# Mutating a nanobody against a DUF192 domain-containing protein

Target, a DUF192 domain-containing protein from Lentisphaerota (possibly one domain of it): MKSLITSILLLCLLPKTLCADKPRYWPLLIGDMFFDKIELALTDEEQQKGLMWRRKLEPEQGMLFVYQSERMLSFWMKNTLLPLDIVFLDRDGVVVAIKEMQPEPGQGEQESLQEYERRLPSYGSELPAAYALELKQGSCAMLGLQVGDKIELHTLALQKMRAQSVK

Starting nanobody: EVQLVESGGGVVQPGGSLRLSCAASGSIGIILAMAWYRQAPGKQRELVALIIGEDLTGSADSVKGRFTISRVNAKDTVYLQMNSLRPEDTALYYCYMFFLYPDGSPAYWGQGTLVTVSS

Computed backbone of the complex, before any changes:
Amino acid sequence: MKSLITSILLLCLLPKTLCADKPRYWPLLIGDMFFDKIELALTDEEQQKGLMWRRKLEPEQGMLFVYQSERMLSFWMKNTLLPLDIVFLDRDGVVVAIKEMQPEPGQGEQESLQEYERRLPSYGSELPAAYALELKQGSCAMLGLQVGDKIELHTLALQKMRAQSVK
Amino acid sequence: EVQLVESGGGVVQPGGSLRLSCAASGSIGIILAMAWYRQAPGKQRELVALIIGEDLTGSADSVKGRFTISRVNAKDTVYLQMNSLRPEDTALYYCYMFFLYPDGSPAYWGQGTLVTVSS
Repeated sequence: MKSLITSILLLCLLPKTLCADKPRYWPLLIGDMFFDKIELALTDEEQQKGLMWRRKLEPEQGMLFVYQSERMLSFWMKNTLLPLDIVFLDRDGVVVAIKEMQPEPGQGEQESLQEYERRLPSYGSELPAAYALELKQGSCAMLGLQVGDKIELHTLALQKMRAQSVK
Repeated sequence: EVQLVESGGGVVQPGGSLRLSCAASGSIGIILAMAWYRQAPGKQRELVALIIGEDLTGSADSVKGRFTISRVNAKDTVYLQMNSLRPEDTALYYCYMFFLYPDGSPAYWGQGTLVTVSS
């Protein structure tokens, strides 16, 4: 009684150090909508990956990027298949910029990585930001979000989570 | 293992009040968010009210002004005060809690407590 397929499923039941990590989620209440499946991007690796290759994003899903301090942020849609809204937030959770981001054609078979990356549009925060929130495109309009609005992020807890993710 | 135990459901006349409670047992982590959902027969489960952290609250439009969510940190307990109850509030009410652990952020559901509003 042996199966590599069964072993793959059992790996997800083994101690967490032996399974692929599940996303860490963060609850957000924005207007009247509860987002209970916002993934945290705390490490450089998580932030570089972002929502790459995702084929579906439900309304309560998204990703919150957490940086140590405020800085000018710049995002792209590298390997990103879904249209997104991005909300840039300062250290206090105040919206400083909102952008609609569109997928670009994927890297071509004859296209080098450098050529691919060079043609990707850049979406910037316009002011220093400490957080970026990616949502399904259309979410910001539905929520009525505007520059100057505040989203309660529980920033002390977020920064503690980021600090504990050292490596 | 965390278990959520709801209580306080029952049968009440329209205009009446009920207070639901839900306590977490076996809890070790920080509970970041607590909520009440409900599901009426043949309908999808819907959010009724939530509290994130100590005092950030939200509620469905259909219950605003009638239902109040609160938490007691020392007891890992969430309450739903339901006033001015209507027949449309008849549903199975579920407790939901969102935990923070060092390597995960699981959410747990209670088994539900039935609220019936009938004359």

The site centred on the target's strand residues Tyr25, Trp26, Leu28, Leu29 and Phe34, along with loop residue Pro27. Around this largely hydrophobic patch lay Arg24, Asp32, Asp36, Glu152, His154 and Met161. The nanobody engaged it through all three CDRs and a few framework residues.

The structures and effects described here are model predictions, and none was tested experimentally. Each step mutated the best design so far, called the parent. Mutations always refer to the nanobody, which is numbered sequentially rather than by an antibody scheme.

## Step 1: L32Y, I52L and G53V

In CDR1, Leu32 rested against target Trp26 and Pro27. In CDR2, Ile52 contacted target Leu28, Leu29 and His154, while Gly53 only grazed His154.

Together, the mutations were predicted to impair binding severely, and no reliable pose emerged. Added bulk or altered branching may have spoiled the fit, but no single change could be blamed.

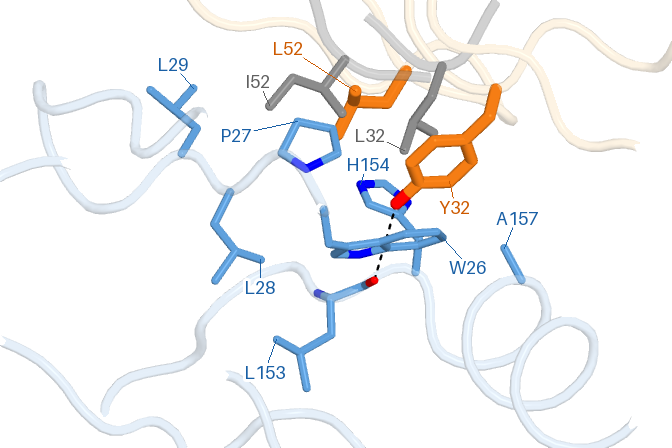
L32Y and I52L near Trp26, Pro27, Leu28, Leu29 and His154, with old side chains gray, new ones orange and target residues blue. Throughout, dashed lines are the polar contacts of just the one model drawn; the description keeps to bonds found in a majority of the models.

## Step 2: S105V

Ser105 in CDR3 formed a hydrogen bond with the backbone of target Tyr25.

The predicted effect was positive, so this variant became the parent. Valine gave up the hydrogen bond but packed against target Trp26 and Met161, and the nanobody's Phe98 gained contact with target Phe34. The extra hydrophobic packing probably outweighed the lost bond.

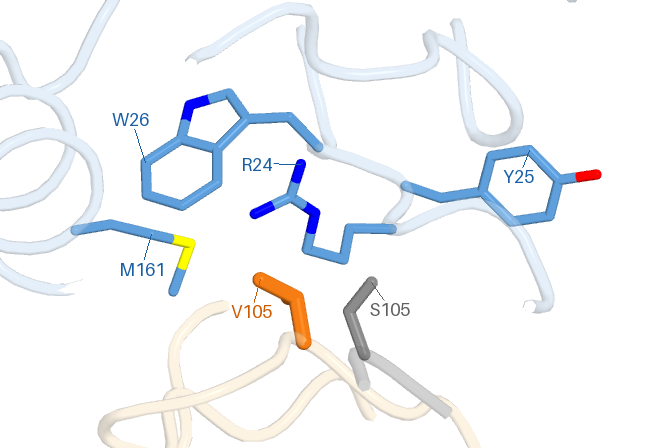
S105V beside target Arg24, Tyr25, Trp26 and Met161.

## Step 3: G58M, F98E and G104H

Gly58 in CDR2 brushed target Leu29. In CDR3, Phe98 lay against target Pro27, Phe34 and Asp36, and Gly104 made marginal contact with Arg24 and Met161.

The predicted effect was strongly negative, leaving no trustworthy pose. A glutamate between hydrophobic residues and an aspartate was a plausible culprit, though it was never tested alone.

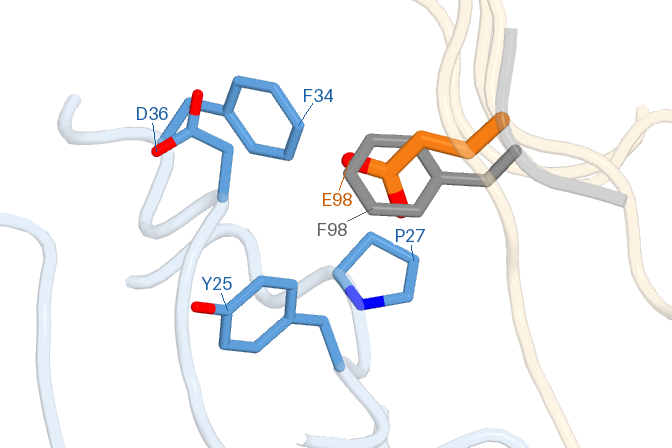
F98E among target Tyr25, Pro27, Phe34 and Asp36.

## Step 4: I52K

In this parent, Ile52 touched target Leu28, Leu29, Phe34 and His154.

Lysine was predicted to impair binding greatly, and the complex could not be modelled with confidence. Burying a charge among these mostly nonpolar side chains was probably too costly.

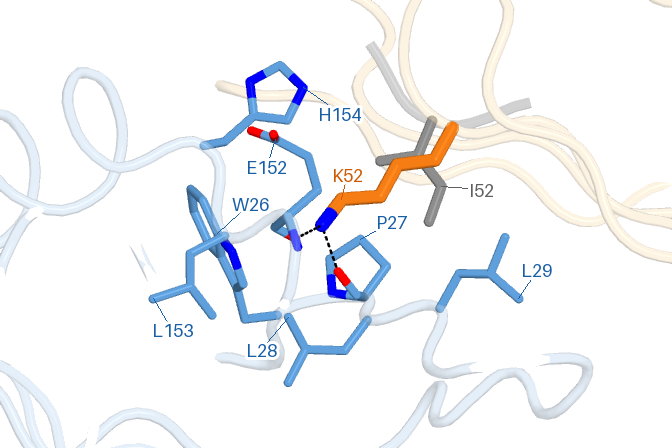
I52K with target Leu28, Leu29, Glu152 and His154 nearby.

## Step 5: Y96A

Tyr96, at the base of CDR3, both packed against target Asp36 and hydrogen-bonded to it.

Trimming it had a large negative predicted effect, with no dependable pose. Alanine lacks both the ring and the hydroxyl, and either loss could have mattered.

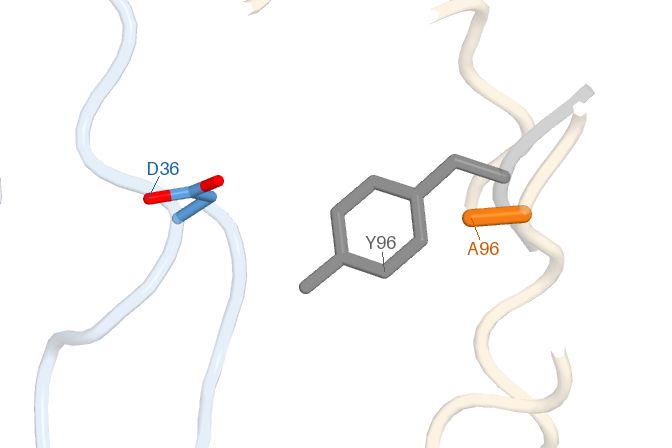
Y96A opposite target Asp36.

## Step 6: F98Y

This mutation added a hydroxyl to the ring that contacted target Pro27, Phe34 and Asp36.

Small as it was, the change was predicted to impair binding badly. The nanobody shifted, and Tyr98 retained only Pro27. Leu100 reached target Ala157, but Leu50 lost target Leu29, Ile52 lost target Phe34, and Tyr96 lost its hydrogen bond. The site apparently had no place for a polar tip here.

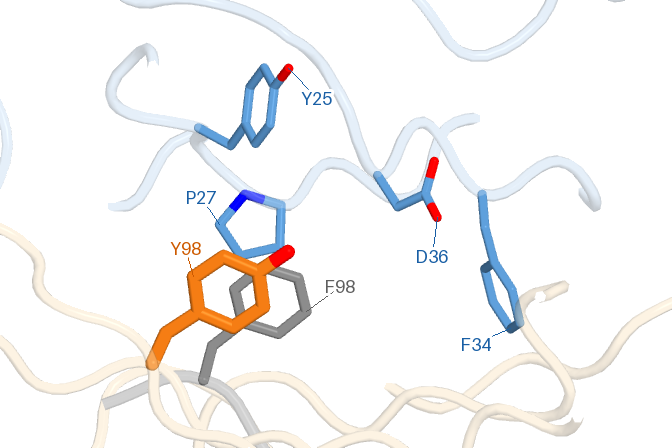
F98Y alongside target Tyr25, Pro27, Phe34 and Asp36.

## Step 7: V105Y

The parent's Val105 sat against target Trp26 and Met161.

For tyrosine, the predicted effect was sharply negative. Its ring touched more of the target: Arg24, Tyr25, Trp26, Leu40 and Met161. The nanobody's Tyr37 also bonded to target Asp36, and Leu100 met target Ala157. However, Tyr96 lost Asp36 entirely, suggesting that the bulky ring disturbed a more valuable interaction.

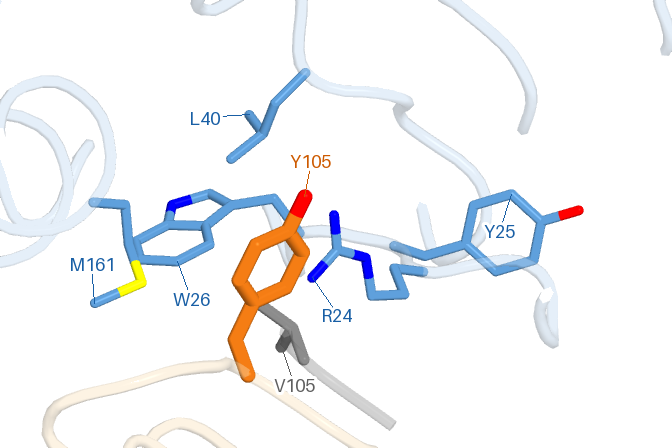
V105Y amid target Arg24, Tyr25, Trp26, Leu40 and Met161.

## Step 8: Y96I

Here a branched hydrophobic residue replaced the tyrosine that bonded to target Asp36.

It too was predicted to impair binding severely and gave no credible pose. Taken with Y96A, this suggested that the position needed tyrosine's reach or hydrogen bond, which aliphatic bulk could not supply.

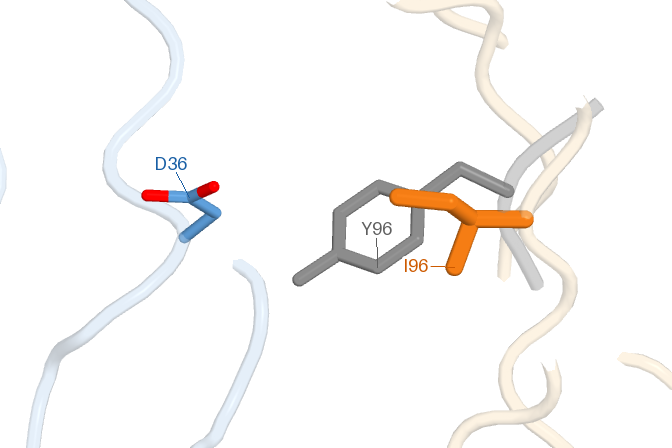
Y96I facing target Asp36.

## Step 9: A33I

Ala33 in CDR1 packed against target Pro27.

Enlarging it had a strongly negative predicted effect. Isoleucine kept Pro27 and reached target His154, but the pose moved. Leu32, Leu50 and Ile52 lost target Pro27, Leu29 and Leu28, respectively, as though the larger side chain had wedged the surfaces apart.

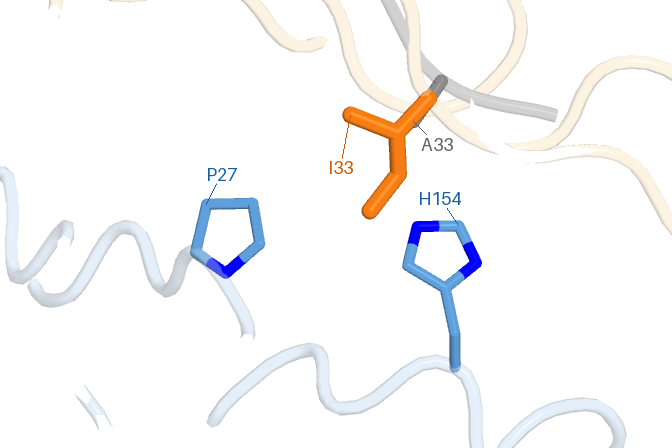
A33I near target Pro27 and His154, with the parent superimposed on the variant's pose.

## Step 10: A33I, L50Y and G104E

Ala33 contacted target Pro27, Leu50 in CDR2 covered target Leu29 and Phe34, and Gly104 skimmed target Arg24 and Met161.

The trio was predicted to impair binding heavily, and no convincing pose was found. A33I had already been damaging alone, so this said little about the other two.

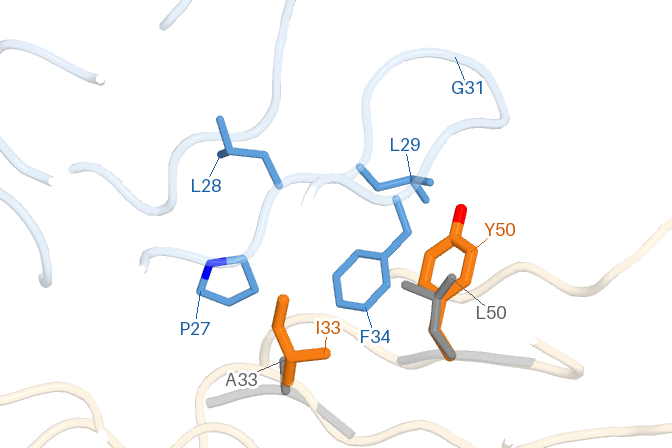
L50Y and A33I near target Pro27, Leu28, Leu29 and Phe34, with the variant superimposed on the parent's pose.

## Step 11: G58Y

With no side chain, Gly58 made only glancing contact with target Leu29.

Tyrosine was predicted to improve binding and was carried forward. It packed against target Leu29 and Asp32, probably filling unused space at the patch's edge. Elsewhere, Tyr96 gained target Phe34 and Phe98 gained target Tyr25, while Ile52 lost Phe34. The failure in step 3, which included G58M, had therefore not meant that this position required glycine.

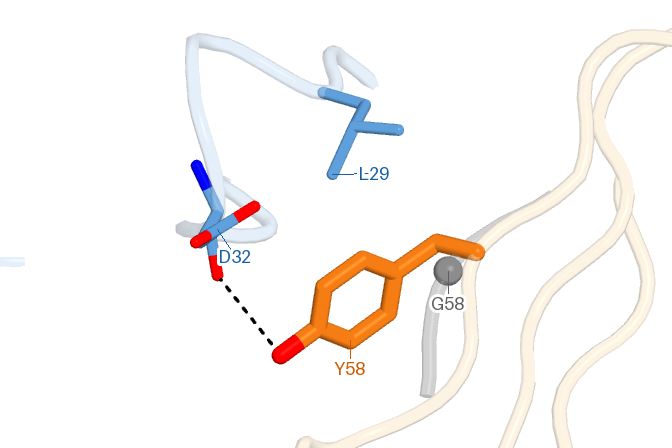
G58Y next to target Leu29 and Asp32.

## Step 12: E54D

Glu54 in CDR2 had no consistent contact with the target.

The predicted effect was essentially neutral, and the parent was kept. Aspartate made no lasting contact either, so shortening the side chain while keeping its charge seemed to matter little.

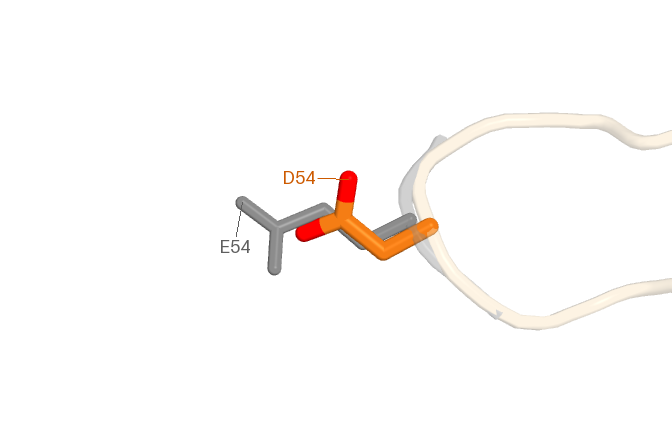
E54D, with no target residue close enough to be drawn.

## Step 13: F98L

By now, Phe98 contacted target Tyr25, Pro27, Phe34 and Asp36.

Leucine was predicted to impair binding substantially. It held only Pro27, and the pose shifted, separating Ile52 from target Leu28 and Leu100 from target Trp26. In this parent, the smaller side chain probably could not fill the ring's space.

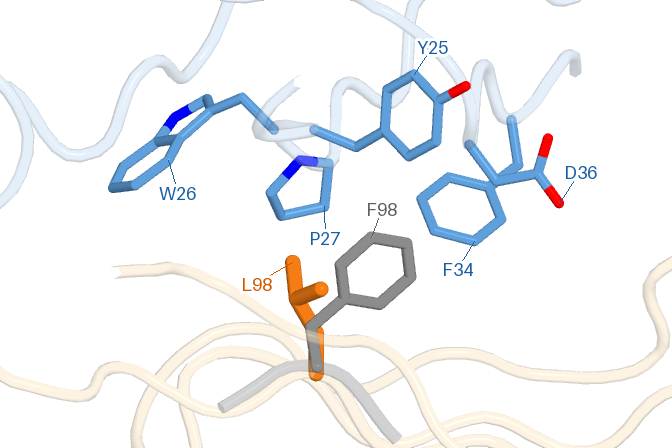
F98L among target Tyr25, Trp26, Pro27, Phe34 and Asp36.

## Step 14: P106E

Pro106 in CDR3 made no persistent contact with the target.

The predicted effect of glutamate was negative, and large. It formed no steady contact itself, yet Ile52 lost target Leu28 and Phe98 lost target Tyr25. Direct contacts at position 106 did not explain this; proline may have held the loop in shape.

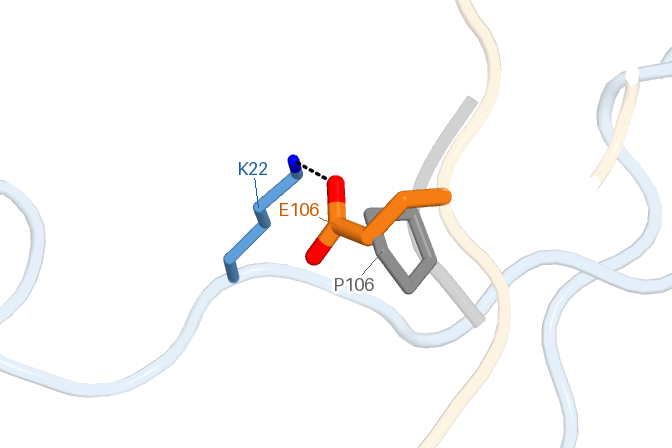
P106E near target Lys22.

## Step 15: E54D, F98L and V105S

Glu54 had no stable partner, Phe98 touched target Tyr25, Pro27, Phe34 and Asp36, and Val105 lay against target Tyr25, Trp26 and Met161.

This combination was predicted to improve binding and became the parent. In a shifted pose, Ser105 regained its hydrogen bond to the target's Tyr25 backbone and packed against Arg24 and Tyr25. Leu98 touched only target Pro27, and Asp54 stayed free. Ile52 gained target Pro27 and Phe34, and Leu56 gained target His154, while Leu47 lost target Phe34 and Leu100 lost target Trp26.

On the same parent, F98L alone had been harmful and E54D neutral, so the mutations appeared to depend on each other. Serine may have anchored a pose that suited leucine, but V105S was not tested separately.

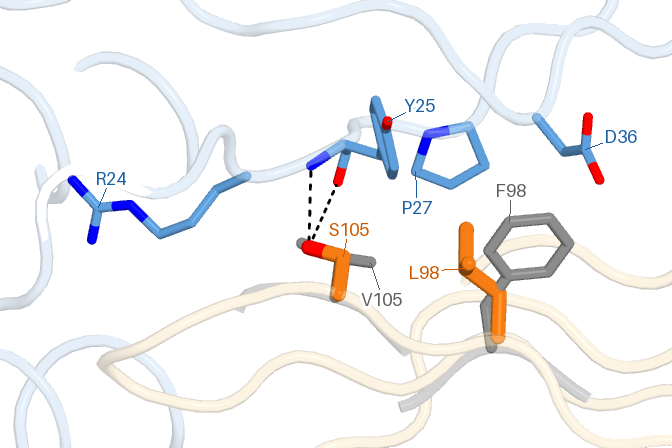
V105S and F98L near target Arg24, Tyr25, Pro27 and Asp36, with the parent superimposed on the variant's pose.

## The resulting design

The best design came from step 15: EVQLVESGGGVVQPGGSLRLSCAASGSIGIILAMAWYRQAPGKQRELVALIIGDDLTYSADSVKGRFTISRVNAKDTVYLQMNSLRPEDTALYYCYMLFLYPDGSPAYWGQGTLVTVSS

It carried E54D, G58Y and F98L, with position 105 back to serine. Its interface was modelled confidently, and it was predicted to bind far better than the starting nanobody.

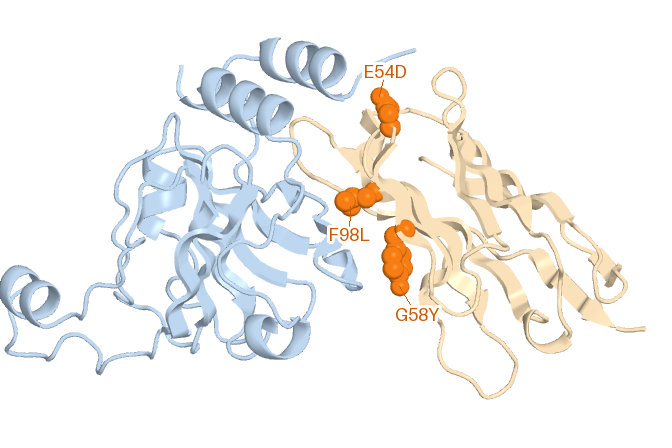
The final complex, with the target pale blue, the nanobody pale orange and side chains that differ from the start as orange spheres.

## What this target wants

The predictions favored a close-fitting hydrophobic surface over the target's Trp26 to Leu29 stretch and Phe34, supplied by the nanobody's Leu32, Ala33, Leu50, Ile52 and Leu56. Position 33 did best small, and position 52 nonpolar. They also favored tyrosine at 58, against target Leu29 and Asp32, and at 96, bonded to target Asp36.

Positions 98 and 105 were best chosen together. Phenylalanine paired well with valine, and leucine with serine did better still in the Asp54 design. The predictions argued against tyrosine at either position, lysine at 52, isoleucine at 33, and replacing Tyr96 or Pro106 with the residues tried. Extra contacts from one side chain were a poor trade when they displaced those of others.